# A nanobody against a spore coat protein U/FanG domain

The starting design is a 125-residue nanobody (VHH) that sits mainly on the loops of its target, a spore coat protein U/FanG domain-containing protein from Alphaproteobacteria. All structures and binding outcomes here are computed predictions, and none comes from an assay.

Target sequence: MAAAALTACSQAAYAATANGTLDVQATVVNTCVVQTTPVVFASVGLDEATANGSITVNCTNSSAFTVALDGGEAGDISARTLSHASLPASFTYQLYTNPGLTTVWGNGVTGSVANGAGPSQTLTVYGRTTSTPDTAGAYSDEVQVTVTY

Starting design: EVQLVESGGGLVQPGGSLRLSCAASRFTFDKYFMYWVRQAPGKGLEWVSEITASRGKKKYPDSVKGRFTISRDNAKNTLYLQMNSLRPEDTAVYYCAAHDHIRPFSVPNGYFFYRGQGTLVTVSS

Residues are numbered sequentially along each chain, not by an antibody scheme. The binder's CDR2 loop gathers around target E73, near the acidic D70 and E142. Its CDR3 loop reaches from target A74, D76 and A79 to P88, S90 and D134. Binder F33, in CDR1, rests against target E73, A74 and T81, while the framework residues Y35 and W47 touch target P88.

Each mutant is made from the running best, initially this design, and compared with it.

## CDR2 and CDR3 at the acidic loop

K to Q at position 57 in the binder is predicted to weaken binding to the target. K57, in CDR2, lies against target E73, but the mutant cannot be placed reliably, so its contacts are unknown. Glutamine is polar but uncharged, and losing a positive charge beside an acidic patch may be the cost. The starting design stays.

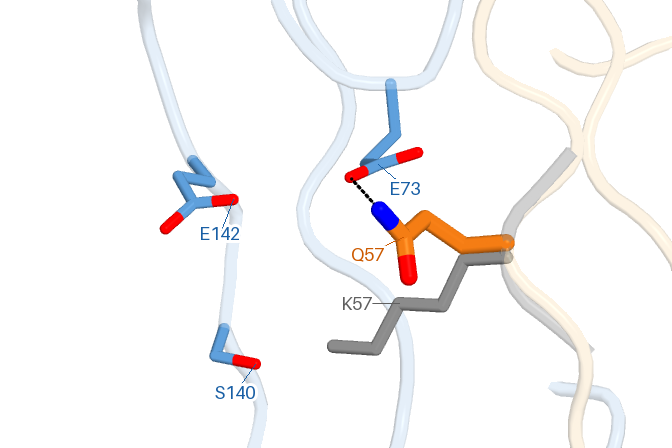
K to Q at position 57, with the old side chain in gray, the new one in orange, and target E73, S140 and E142 in blue. Each close-up shows one of several predicted models, with close polar atoms joined by dashes; the text follows the consensus of the predictions, so the two can differ.

The binder bearing H to W at position 101 is expected to engage the target less tightly than the running best does. H101, in CDR3, touches target A74, D76 and A79, and hydrogen-bonds to D76 and the backbone of A79. The mutant has no dependable binding geometry. The larger indole ring plausibly cannot fit here while making the same bonds. H101 is kept.

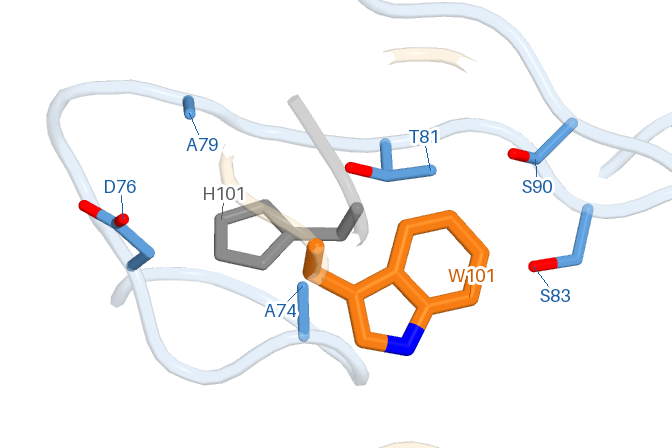
H to W at position 101, with target A74, D76, A79, T81, S83 and S90.

The mutant with T to K at position 52 is predicted to preserve affinity. T52, in CDR2, touches target E73 and hydrogen-bonds to it. Lysine still touches E73 but bonds to target S83 instead. Elsewhere, binder K57 gains a salt bridge to E73, while binder S106 loses its contact with target A89 and its hydrogen bond to D134. The gains and losses may cancel, and the mutation is not carried forward.

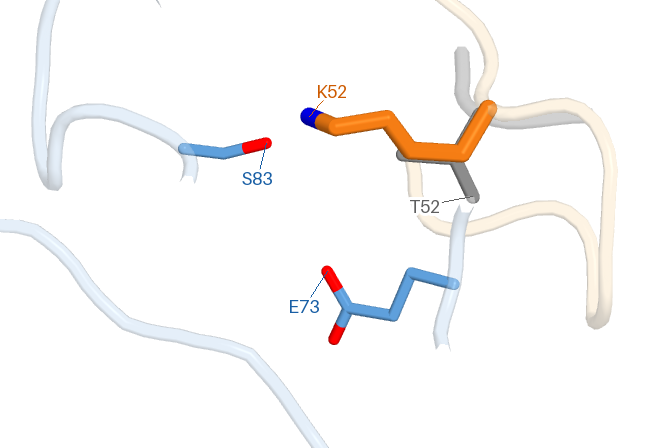
T to K at position 52, with target E73 and S83.

Against the running best, A to P at position 53 likely wins on predicted binding. The alanine, in CDR2, only grazes target E73 and A74, whereas proline settles against A74, although binder F33 loses contact with E73. Proline adds a compact nonpolar surface and restricts the backbone, and either effect could help. This mutant becomes the running best.

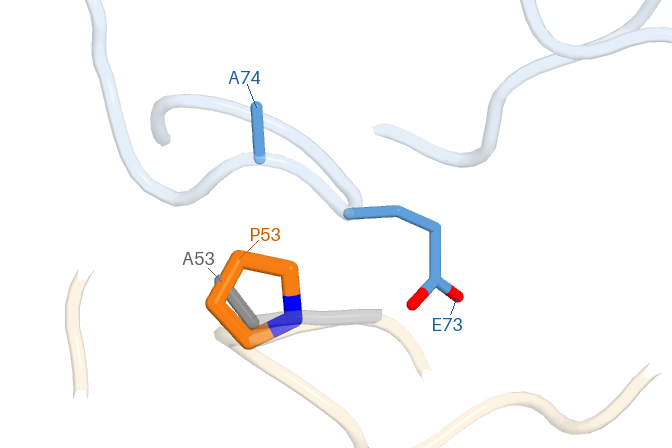
A to P at position 53, with target E73 and A74.

For P to Y at position 53, the computed verdict is strongly destabilizing for binding. Proline fits against target A74, but with tyrosine no trustworthy arrangement of the complex emerges. A reasonable inference is that an aromatic ring needs more room than the target loop leaves. P53 stays.

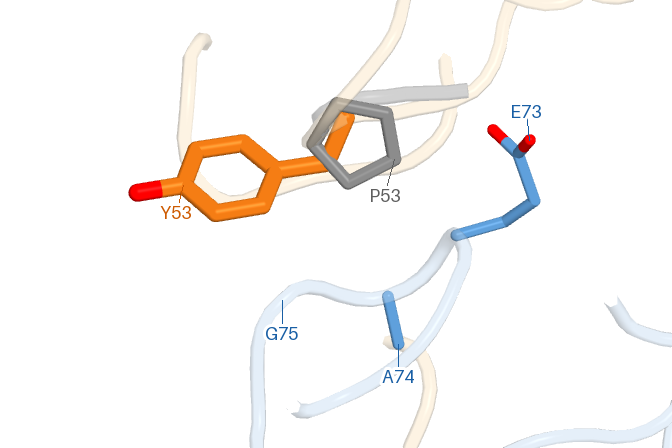
P to Y at position 53, with target E73, A74 and G75.

R to N at position 55 in the binder is predicted to weaken binding greatly. In the running best, this CDR2 arginine forms salt bridges with target D70 and E73, lies against G72 and E73, and hydrogen-bonds to the backbone of E142. The mutant's placement is uncertain. Asparagine can make hydrogen bonds, but probably lacks the reach and charge that this network needs. R55 is retained.

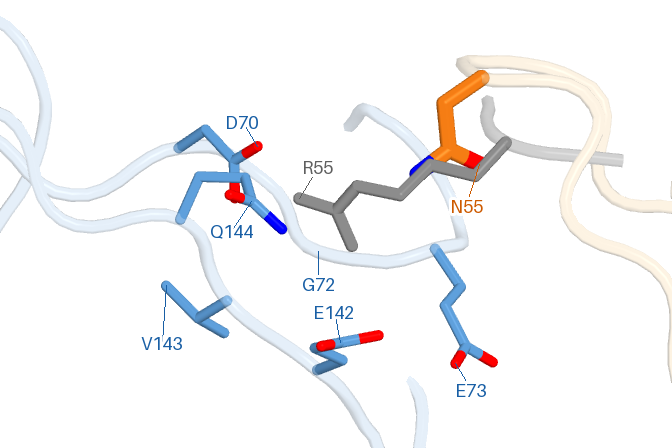
R to N at position 55, with target D70, G72, E73, E142, V143 and Q144.

The binder bearing T to S at position 52 is modelled as engaging the target about as tightly as the running best does. Serine keeps both the contact and the hydrogen bond with target E73, so threonine's extra methyl group seems to add little. Together with the lysine mutant, this suggests a tolerant position. The running best keeps T52.

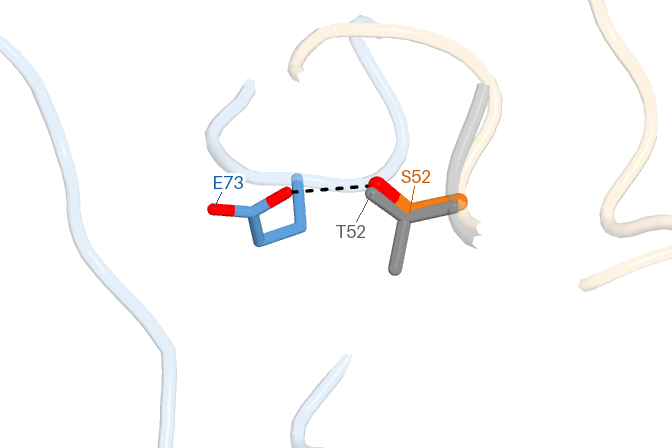
T to S at position 52, with target E73.

The mutant with P to K at position 53 is predicted to have much lower affinity. Proline's seat on target A74 gives way to a complex that cannot be modelled with confidence. A positive charge might look attractive near target E73, but lysine, like tyrosine, is probably too large for this spot, and it also gives up the backbone restraint. P53 remains.

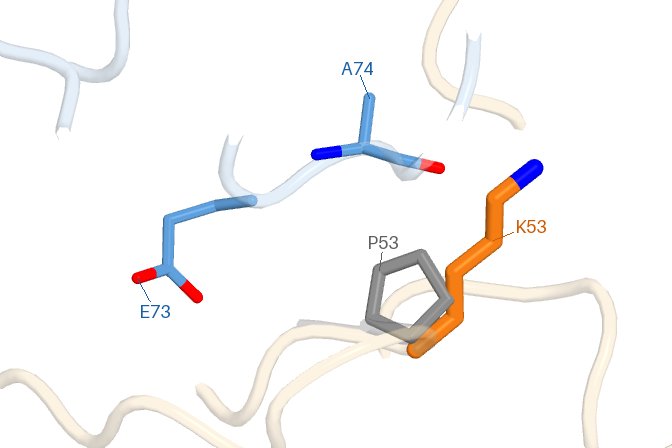
P to K at position 53, with target E73 and A74.

Against the running best, H to R at position 101 likely loses on predicted binding. Arginine keeps the contact with target A74 and forms a salt bridge with D76, but gives up histidine's packing and backbone hydrogen bond at A79. Binder K59 also loses its bond to the backbone of target L87. As with tryptophan, the likely problem is fit, which the salt bridge does not appear to make up for. H101 stays.

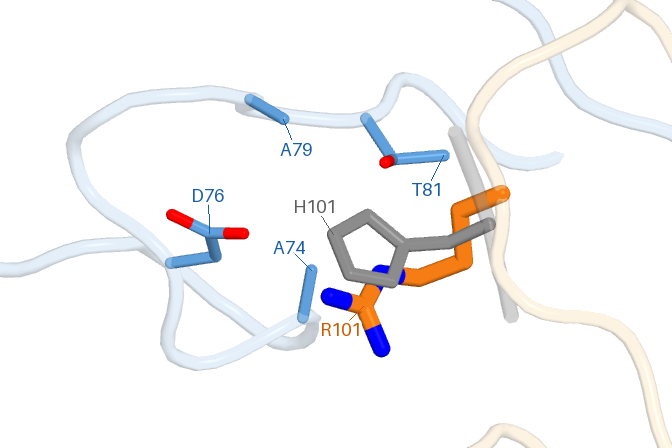
H to R at position 101, with target A74, D76, A79 and T81.

For G to V at position 56, the computed verdict is destabilizing for binding. This CDR2 glycine only brushes target E73, and valine makes no lasting target contact. Binder K57 gains a salt bridge with target E142, while binder K59 loses its bond to the backbone of target L87. These shifts suggest that a branched side chain disturbs a loop shape that glycine adopts easily. G56 is kept.

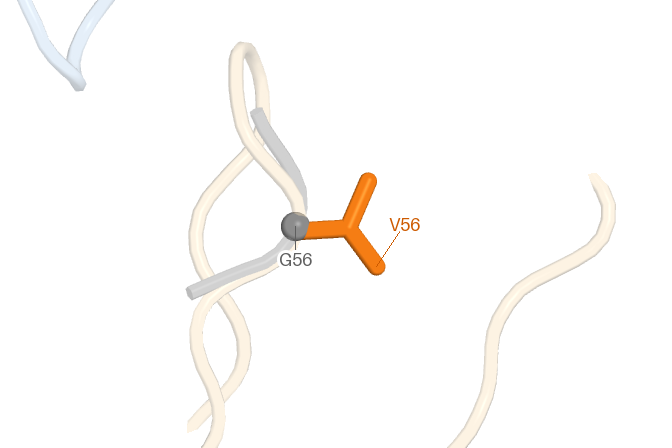
G to V at position 56, with no target residue close enough to be drawn.

## CDR3 around target P88

V to F at position 107 in the binder is predicted to strengthen binding. In the running best, V107 simply rests on target P88. Phenylalanine keeps that contact and makes a backbone-to-backbone hydrogen bond with P88, a bond also seen in the starting design, while binder Y35 loses touch with P88. Aromatic rings often pack well against proline, which may hold the backbone in a better position. This mutant, carrying P53 and F107, becomes the running best.

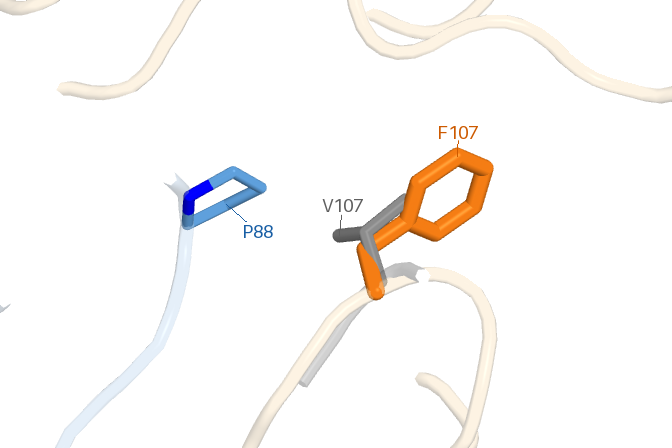
V to F at position 107, with target P88.

The binder bearing F to Y at position 105 is expected to engage the target less tightly than the running best does. Both residues lie against target P88 and make a backbone-to-backbone hydrogen bond with S90. Binder S106 gains a hydrogen bond to target T135, and binder K59 loses contact with target A85. These changes do not clearly explain the result, though the added hydroxyl may be costly to bury. F105 stays.

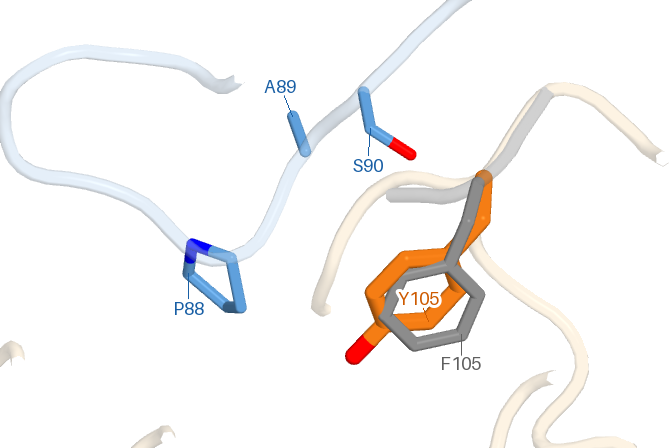
F to Y at position 105, with target P88, A89 and S90.

## CDR2 beside target E73 and A74

The mutant with P to L at position 53 is predicted to have sharply lower affinity. Leucine still touches target A74, but binder S54 loses its packing against target E73, and binder K59 against target A85. Nonpolar contact with A74 is apparently not enough. As with tyrosine and lysine, the likely trouble is bulk, which here may displace neighbouring residues. P53 is retained.

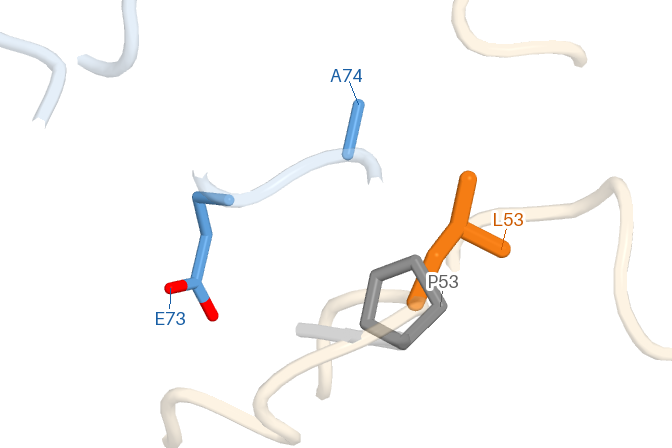
P to L at position 53, with target E73 and A74.

Against the running best, R to S at position 55 likely loses on predicted binding by a wide margin. Serine sustains none of arginine's contacts with target D70, G72, E73 and E142. The loss spreads: binder T52 and S54 both lose their hydrogen bonds to E73, and S54 its packing too, although binder K57 gains a bond to target S140. Read alongside the asparagine mutant, this suggests that arginine anchors CDR2. R55 stays.

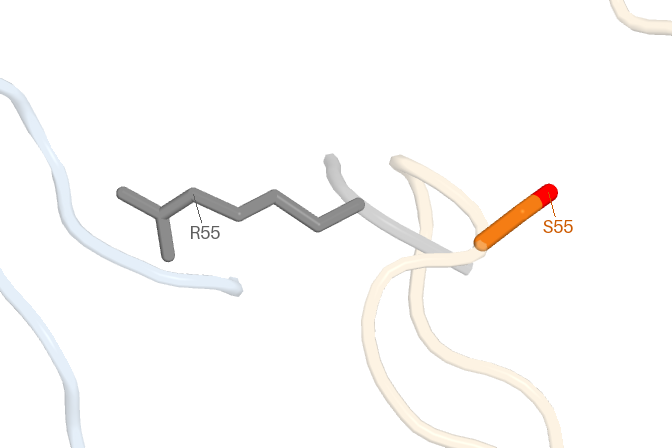
R to S at position 55, with the old binder laid onto the new pose and no target residue close enough to be drawn.

## The CDR loops in and around the interface

For F to D at position 113, the computed verdict is stabilizing for binding. Neither residue at this CDR3 position makes a persistent contact with the target, so contacts do not explain the gain. Replacing an aromatic ring with a small charged group could alter how the loop sits, but that is conjecture. D113 joins P53 and F107 in the running best.

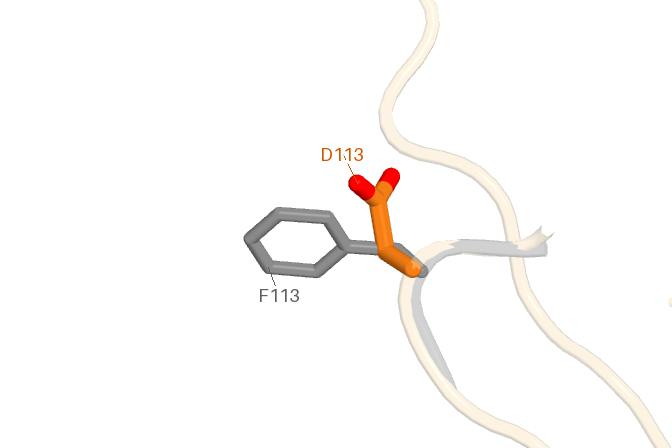
F to D at position 113, with no target residue close enough to be drawn.

S to A at position 54 in the binder is predicted to leave binding about as it is. At this CDR2 position, both residues touch target E73 and make a backbone-to-backbone hydrogen bond with it. That bond needs no side-chain hydroxyl, which probably explains the tolerance. The running best keeps S54.

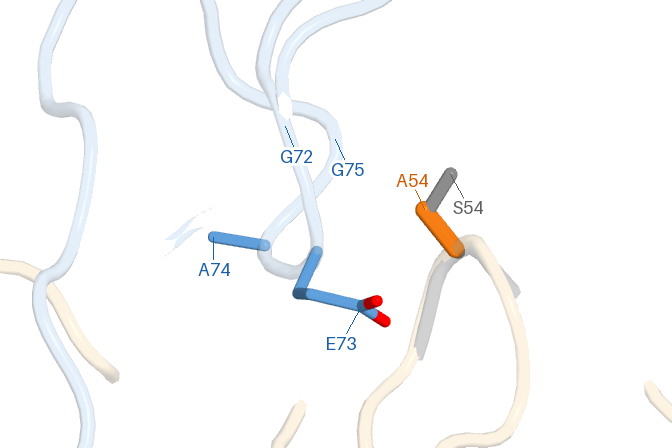
S to A at position 54, with target G72, E73, A74 and G75.

The binder bearing D to S at position 30 is expected to engage the target about as tightly as the running best does. Neither residue at this CDR1 position holds a contact with the target, so the charge presumably matters little to the interface. The mutation is not carried forward.

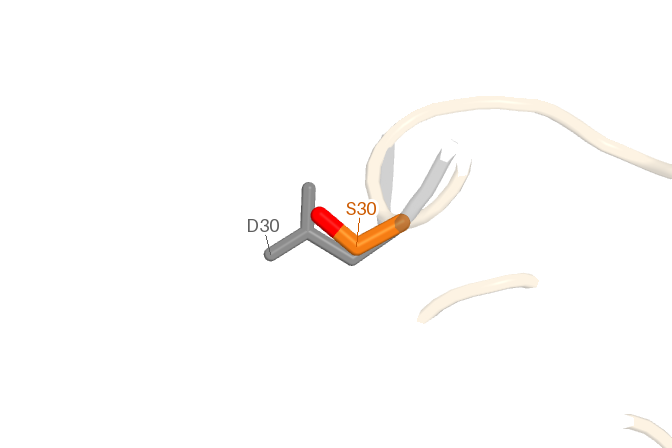
D to S at position 30, with no target residue close enough to be drawn.

## The whole interface

The best design of the series carries A to P at position 53, V to F at position 107 and F to D at position 113. It ranks far above the starting design in predicted binding, and its interface is modelled with confidence.

Final design: EVQLVESGGGLVQPGGSLRLSCAASRFTFDKYFMYWVRQAPGKGLEWVSEITPSRGKKKYPDSVKGRFTISRDNAKNTLYLQMNSLRPEDTAVYYCAAHDHIRPFSFPNGYFDYRGQGTLVTVSS

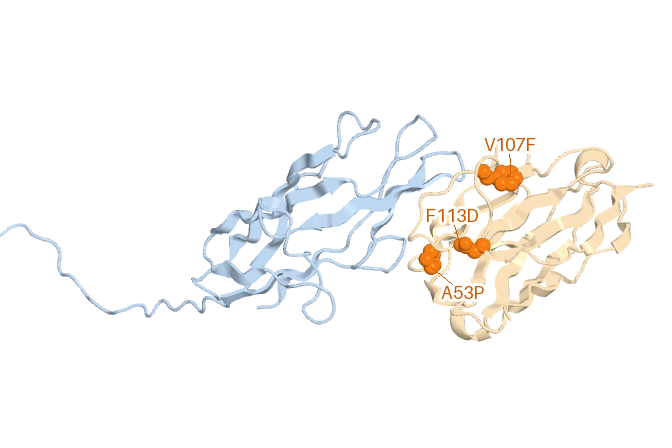
The whole final complex, with the target in pale blue, the binder in pale orange and the side chains that differ from the start as orange spheres.

At the target's acidic loop, the predictions favor a long, positively charged arginine at binder position 55 to bridge target D70 and E73, and a compact proline at 53 against target A74. They also favor histidine at 101, which bonds to both target D76 and the backbone of A79, along with glycine at binder position 56 and lysine at 57. Around target P88, they favor the nonpolar ring of phenylalanine at binder positions 105 and 107, accompanied by backbone hydrogen bonds. Away from direct contact, aspartate ranks above phenylalanine at 113, for reasons that remain unclear.

Binder positions 30, 52 and 54 tolerate the mutations tried, with no predicted gain. The predictions disfavor larger replacements for H101, valine at 56, glutamine at 57 and an added hydroxyl at 105. Above all, they favor avoiding bulky side chains at 53 and short, neutral ones at 55.